# Shaping an antibody Fv against a peroxiredoxin

The target is a peroxiredoxin from Gammaproteobacteria: MANKLIIILHNSPWSERPDNLVQPLFQAAAAAAMQFETEIILSGPNINLARRDIAAGIPIHGNDLRTLYDYLQEAVQAGAVIKVCAPPADWQAEDMIPEIEERVGAAYIISEAMDPDAVTLTY

The starting Fv, numbered sequentially along each chain: VH: EVKLEESGGGLVQPGGSMKLSCVASGISFIKYLMSWVRQSPEKGLEWVAEIRDMHHDYATHYAASVKGRFTISRDDSKSSVYLQMNNLRPEDTGIYYCTTRRKSFHRMQYWGQGTSLTVSS VL: DIVLTQSPASLAVSLGQRATISCRASESVQKAGRDKLNWFQQRPGQPPKLLIYAASQLASGVPARFSGSGSGTDFSLNIHPMEEDDTAMYFCQQGKSDVITFGGGTKLEIK

Predicted starting complex, target first:
Amino acid sequence: MANKLIIILHNSPWSERPDNLVQPLFQAAAAAAMQFETEIILSGPNINLARRDIAAGIPIHGNDLRTLYDYLQEAVQAGAVIKVCAPPADWQAEDMIPEIEERVGAAYIISEAMDPDAVTLTY
Amino acid sequence: EVKLEESGGGLVQPGGSMKLSCVASGISFIKYLMSWVRQSPEKGLEWVAEIRDMHHDYATHYAASVKGRFTISRDDSKSSVYLQMNNLRPEDTGIYYCTTRRKSFHRMQYWGQGTSLTVSS
Amino acid sequence: DIVLTQSPASLAVSLGQRATISCRASESVQKAGRDKLNWFQQRPGQPPKLLIYAASQLASGVPARFSGSGSGTDFSLNIHPMEEDDTAMYFCQQGKSDVITFGGGTKLEIK
């Protein structure tokens, strides 16, 4: 029986329609609260969400009360972990938000996606 | 059902050597970091060594008290982890547990029943 | 190395009452926005069993009468209501650093 959720944020670019990232982050928070082992993998153009001040600079719902970073933090607070796939080698840990658990590569993503106890949702 | 089974413990004289084995079943072994934790009345639970999975280059880490004397290794094809212990000391006496964790969640979820090691002259 | 100090070393609690065990870390165990602090139960003659991970998350199959709280350096394990089967040793453990450490343990028994 599946007990792990992997959410890959690749196809919904943060710079074009950031509101489209809100639902996957809610899903991650919900899965973690349901005690599923939950990973969020930032991939492709969305690796930039790992940089400081990117998500914090994106207001959601047309006001500055909530930003995309608030949703990322809520998912982590609920128990989800965030990983970044293949960021540029010159990015230092201090250049990234503190919520990034680990840098990973394509082999890691395949290994996790092929886990029979895991379900993968791609956005 | 997940099972971890340790073997190889026993009685050994100071300065001697011993090799512990642990065989895992019921998990996707290649995904797990494998650790040895020992327990004694004097020191309680003490982490000894860890070997990471293939995607973390099988990196190893050791407690200062065993570094240079103990070597952890794994064989993914046999779902097994090993602890080679050299130059044993009386303070190495205890019950040795094999345990698992996944790196991201830092939880030792599965534990074996333990194997006893006594280092005494 | 991160030192974990548990208190009390021994605790006796009446059936149905609340047991509280403390764990204090010598430095913050927070990493990636999460407290890397776990709690284990060890009944006599058995290996440790994971109760709580990430300070407050219940492990699979653990009854809701167990709960964890705290952040940074100060953590508590709470058992309410206390049941006879809860007589055991309890350990906290940190996984923030590559060098894993455990608390000294707390013996919990029925008064």

All structures and binding changes here are computational predictions, not experimental observations.

## CDR-H2 and the light-chain edge

The first candidate mutates heavy histidine 55 to tyrosine, and computed binding goes down. In CDR-H2, the histidine rests against target Ser111 and hydrogen-bonds to it. With tyrosine the complex has no reliable placement, so the cause is unclear. The starting design remains the reference.

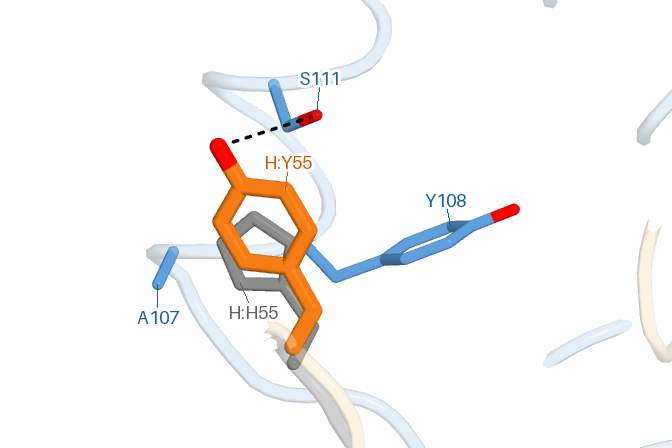
Heavy histidine 55 (gray) to tyrosine (orange), with target Ala107, Tyr108 and Ser111 (blue). Dashes in these pictures mark polar contacts in a single prediction; some don't hold up in repeat predictions, and the text doesn't count them.

Combining heavy histidine 106 to tyrosine, light arginine 34 to leucine and light glutamine 57 to lysine is predicted to be beneficial. Heavy Tyr106 preserves a hydrogen bond to target Glu101. Light Leu34 trades arginine's bonds to the target backbone at Gly79 and Ala80 for packing against Val76 and Gln77. In CDR-L2, where glutamine only grazed target Ala78, light Lys57 lies against it and bonds to the backbone of target Gln77. Light Lys36 loses its salt bridge to target Glu101. Closer packing on this helix may help, though no mutation can be credited alone. All three enter the reference.

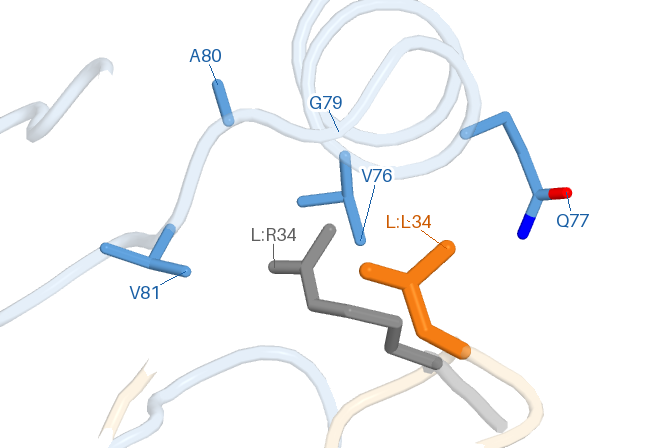
Light arginine 34 to leucine, with target Val76, Gln77, Gly79 and Ala80.

## CDR-H3 and its neighbours

Mutating heavy serine 104 to isoleucine is expected to reduce affinity sharply. The serine sits against target Val81 and Glu101 and hydrogen-bonds to target Lys83. Isoleucine yields no dependable complex, plausibly because it removes the hydroxyl and crowds a partly charged site.

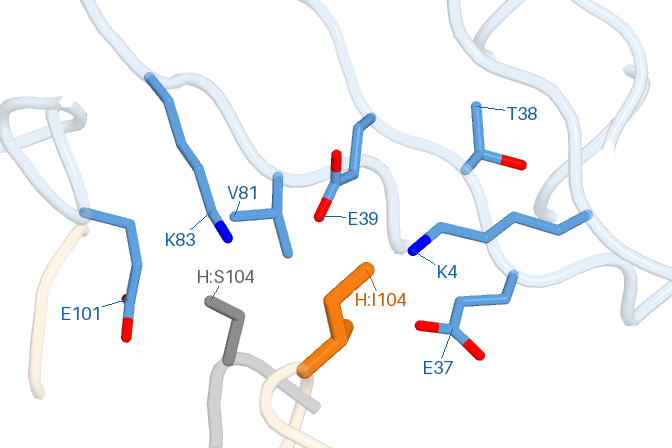
Heavy serine 104 to isoleucine, with target Val81, Lys83 and Glu101.

The next candidate takes heavy phenylalanine 105 to tryptophan, light glycine 33 to histidine and light lysine 57 to phenylalanine; computed binding goes far down. In the reference, heavy Phe105 covers target Glu37, Thr38, Glu39 and Val81, while both light residues hydrogen-bond to target Gln77. The new rings may be too bulky, but the docking becomes uncertain and their effects cannot be separated.

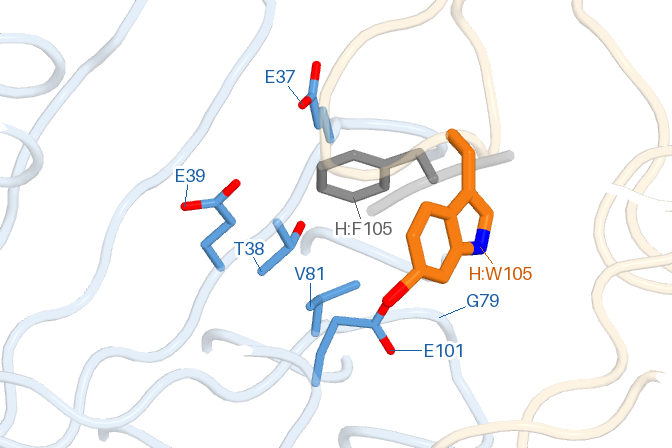
Heavy phenylalanine 105 to tryptophan, with target Glu37, Thr38, Glu39 and Val81.

Heavy serine 28 to glycine, in CDR-H1, is predicted to be neutral. Neither residue holds a lasting contact with the target. Elsewhere, light Lys36 regains its salt bridge while heavy Lys31 approaches the like-charged target Lys4, shifts that may offset each other. The reference keeps serine.

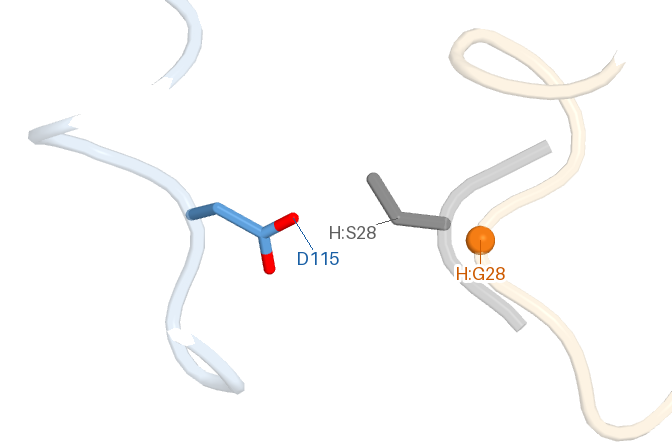
Heavy serine 28 to glycine, with target Asp115.

Together, heavy arginine 102 to glutamate, heavy serine 104 to glycine and light leucine 34 to phenylalanine are predicted to be strongly deleterious. Although close to target Lys4, the arginine forms salt bridges with target Glu37 and Glu112, which would probably repel a glutamate. The serine's hydroxyl and the leucine's shape are also gone, and no clear binding mode emerges to show which loss matters most.

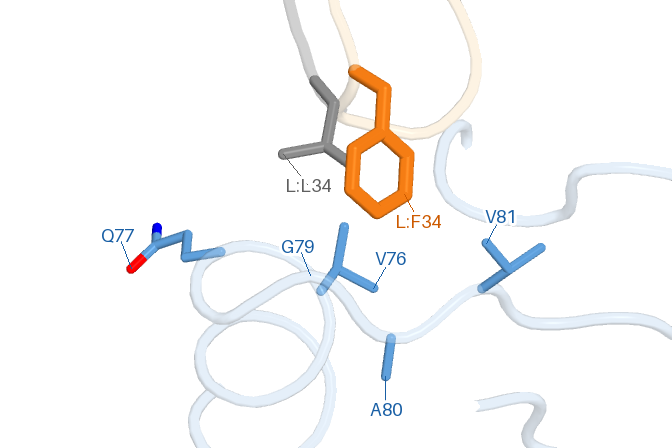
Light leucine 34 to phenylalanine, with target Val76, Gln77 and Gly79.

## CDR-L1 and the flanks of CDR-H3

With light leucine 34 to tryptophan alone, computed binding goes down steeply. Leucine leans on target Val76 and Gln77, whereas the tryptophan candidate cannot be placed reliably. The end of this target helix seems to lack room for a large ring.

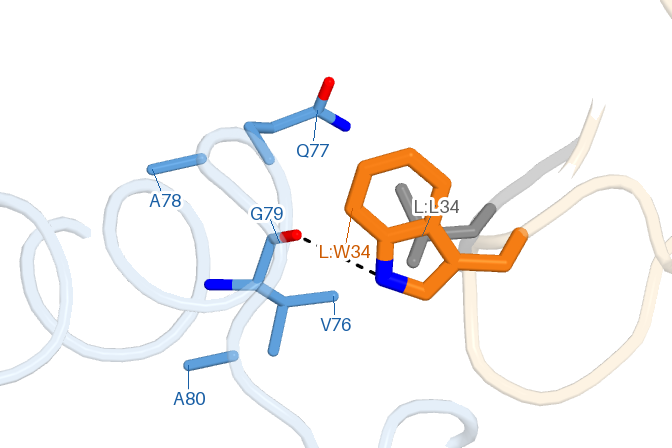
Light leucine 34 to tryptophan, with target Val76 through Ala80.

Light glycine 33 to serine is expected to enhance affinity greatly. The backbone hydrogen bond to target Gln77 survives, and the new side chain touches target Glu99 and hydrogen-bonds to it. A small hydroxyl suits a carboxylate, which probably explains part of the gain. Across the interface, heavy Ser28 picks up bonds to target Asp115 and Asp117, while heavy Arg102 loses its bridge to target Glu112. This candidate becomes the reference.

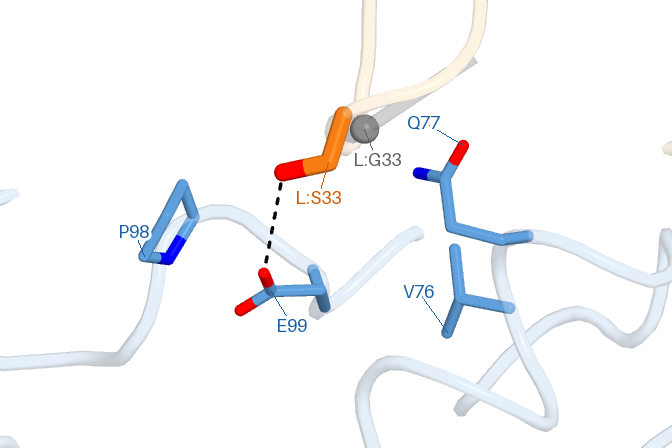
Light glycine 33 to serine, with target Gln77 and Glu99.

Changing heavy arginine 102 to serine, heavy tyrosine 106 to valine and light lysine 36 to asparagine is predicted to be highly deleterious. The arginine bonds to target Asn3 and pairs with target Glu37. The tyrosine bonds to target Glu101, which the lysine only brushes. No trustworthy arrangement remains, perhaps because the shorter side chains cannot reach these partners.

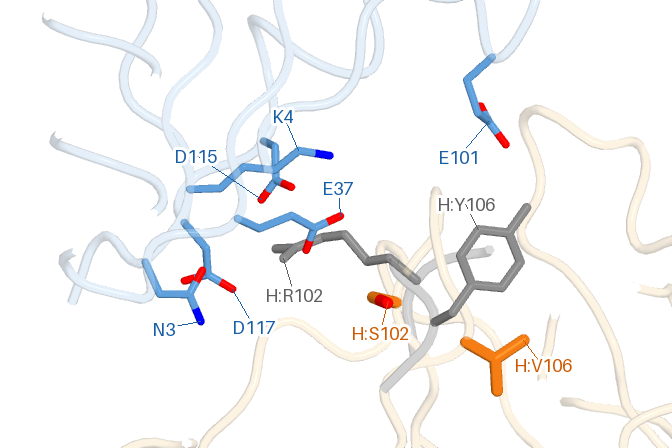
Heavy arginine 102 to serine and tyrosine 106 to valine, with target Asn3, Glu37 and Glu101.

When light serine 33 is mutated to proline, computed binding goes down. Proline settles against target Val76 and Gln77, but has neither a hydroxyl nor a backbone NH, and the hydrogen bonds to target Gln77 and Glu99 disappear. New heavy-chain salt bridges apparently do not compensate, and serine stays.

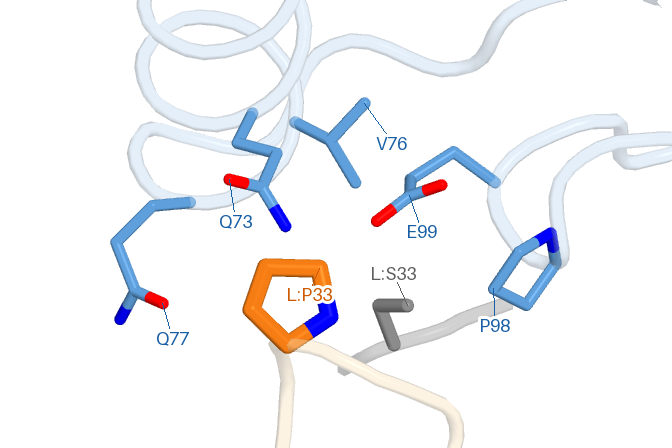
Light serine 33 to proline, with target Val76, Gln77 and Glu99.

## CDR-H1 and the target helices

Heavy lysine 31 to histidine is predicted to be beneficial. Lysine hydrogen-bonds to target Ser111, forms a salt bridge with target Glu112 and touches target Asp115. Histidine instead lies against the serine and aspartate and hydrogen-bonds to the glutamate. Its compact ring may fit this helix end better, and heavy Arg102 also gains a salt bridge to target Asp115. The histidine is carried forward.

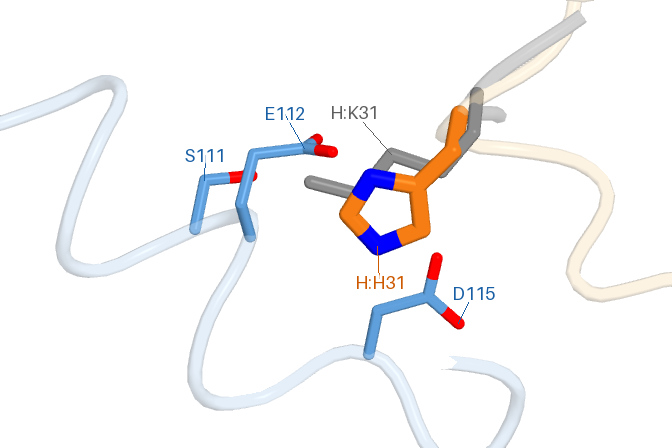
Heavy lysine 31 to histidine, with target Ser111, Glu112 and Asp115.

Light leucine 34 to alanine leaves computed binding about the same. Alanine gives up the packing against target Gln77, and light Ser33 loses its backbone bond to that residue. The leucine's contact therefore seems to contribute little, though the reference retains it.

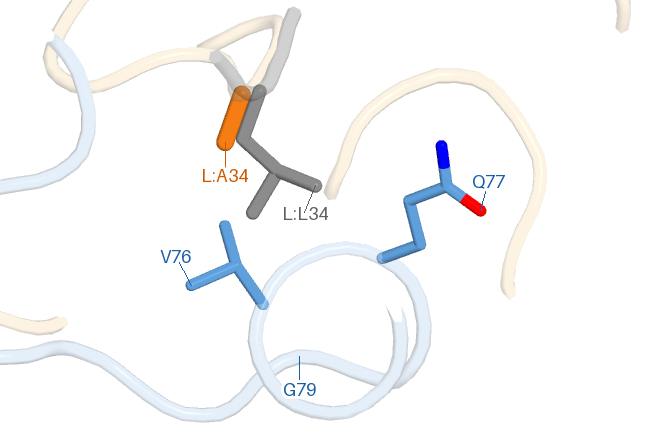
Light leucine 34 to alanine, with target Val76, Gln77 and Gly79.

A candidate with heavy isoleucine 27 to arginine, heavy tyrosine 110 to glycine and light lysine 57 to arginine is expected to reduce affinity greatly. Heavy Arg27 turns a glancing contact with target Asp117 into a salt bridge, light Arg57 adds a bond to the backbone of target Ala78, and heavy Gly110 loses only a faint touch on target Asn3. Heavy Ser28 and His31 shed some interactions, but the contacts do not explain so large a drop. The isoleucine or tyrosine may support its own loop.

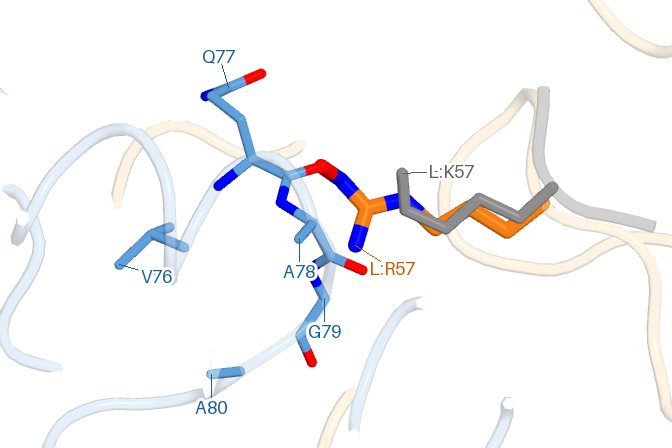
Light lysine 57 to arginine, with target Gln77 and Ala78.

## CDR-H3 and the surrounding loops

With heavy arginine 102 to leucine, light leucine 34 to tyrosine and light leucine 58 to tyrosine, computed binding goes down sharply. In the reference, the arginine bridges target Glu37 and Asp115, light Leu34 touches target Gln77, and the backbone of light Leu58 bonds to target Gln35. The new geometry is uncertain, but both the lost charge and the ring at light position 34 are plausible causes.

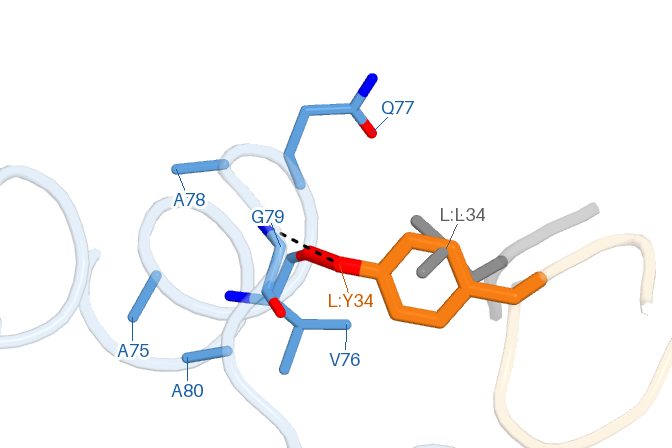
Light leucine 34 to tyrosine, with target Ala75 through Ala80.

Mutating heavy serine 28 to asparagine, heavy phenylalanine 105 to glutamine and heavy tyrosine 106 to asparagine is predicted to be severely deleterious. Heavy Asn28 holds target Asp115 but releases Pro116 and Asp117. Heavy Gln105 keeps only target Glu37 from the phenylalanine's broad footprint, and heavy Asn106 no longer reaches target Glu101. New polar contacts nearby seem a poor substitute for the rings.

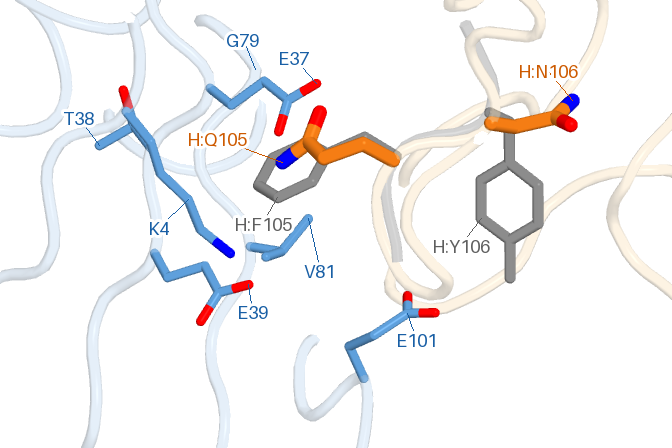
Heavy phenylalanine 105 to glutamine and tyrosine 106 to asparagine, with target Glu37, Val81 and Glu101.

Heavy histidine 55 to tyrosine, now joined by light glutamine 30 to isoleucine and light glycine 95 to leucine, is expected to enhance affinity. The histidine here rests on target Tyr108, whereas tyrosine merely skims target Ala107. Neither light position, in CDR-L1 and CDR-L3, steadily engages the target before or after. The gain may be indirect: heavy Lys103 now lies along target Tyr108 and bonds to target Ser111, even as CDR-H1 loosens. Since tyrosine alone lowers computed binding in the starting design, context appears to matter. All three mutations are kept.

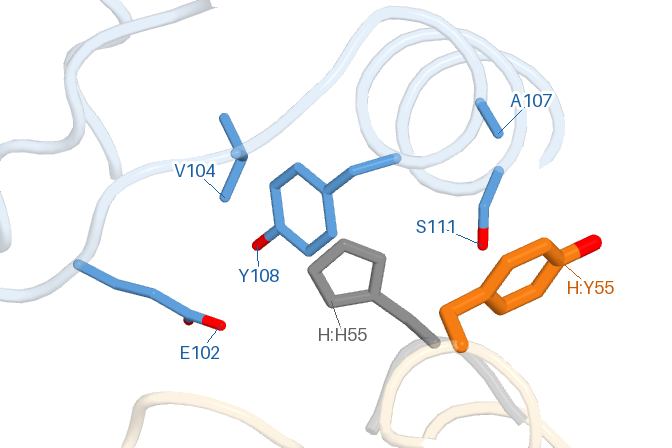
Heavy histidine 55 to tyrosine, with target Ala107, Tyr108 and Ser111.

## The whole interface

That candidate is the best overall, with a confidently modelled interface and computed binding far above the start. It carries heavy His31, Tyr55 and Tyr106, and light Ile30, Ser33, Leu34, Lys57 and Leu95.

Its sequence: VH: EVKLEESGGGLVQPGGSMKLSCVASGISFIHYLMSWVRQSPEKGLEWVAEIRDMYHDYATHYAASVKGRFTISRDDSKSSVYLQMNNLRPEDTGIYYCTTRRKSFYRMQYWGQGTSLTVSS VL: DIVLTQSPASLAVSLGQRATISCRASESVIKASLDKLNWFQQRPGQPPKLLIYAASKLASGVPARFSGSGSGTDFSLNIHPMEEDDTAMYFCQQLKSDVITFGGGTKLEIK

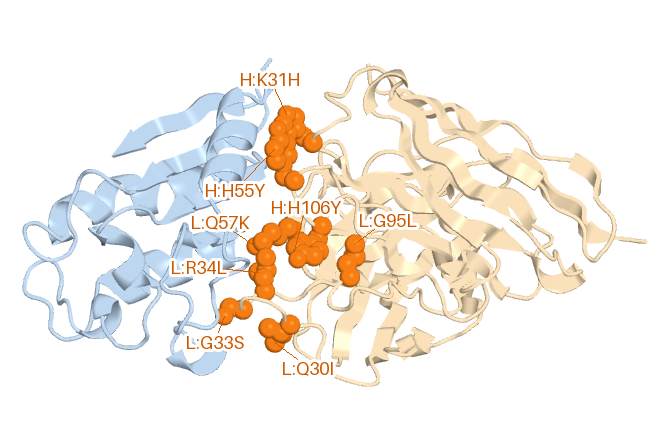
The final complex, with the target pale blue, the binder pale orange and side chains that differ from the start as orange spheres.

Against this largely acidic surface, the predictions favor a CDR-H3 that combines positive charge with aromatic packing. Heavy Arg102 pairs with target Glu37 and Asp115, and heavy Lys103 with target Glu112. Heavy Ser104 offers a small hydroxyl to target Lys83, heavy Phe105 covers the strands around target Val81, and heavy Tyr106 bonds to target Glu101. Of these, only the serine is tested alone.

At the edges, single mutations support a small hydrogen-bond donor at light position 33, facing target Glu99, and histidine at heavy position 31, beside target Asp115. Light position 34 accepts leucine or alanine. The predictions disfavor aromatic rings there, proline at light 33, isoleucine at heavy 104, and combinations that strip CDR-H3 of Arg102 or its rings.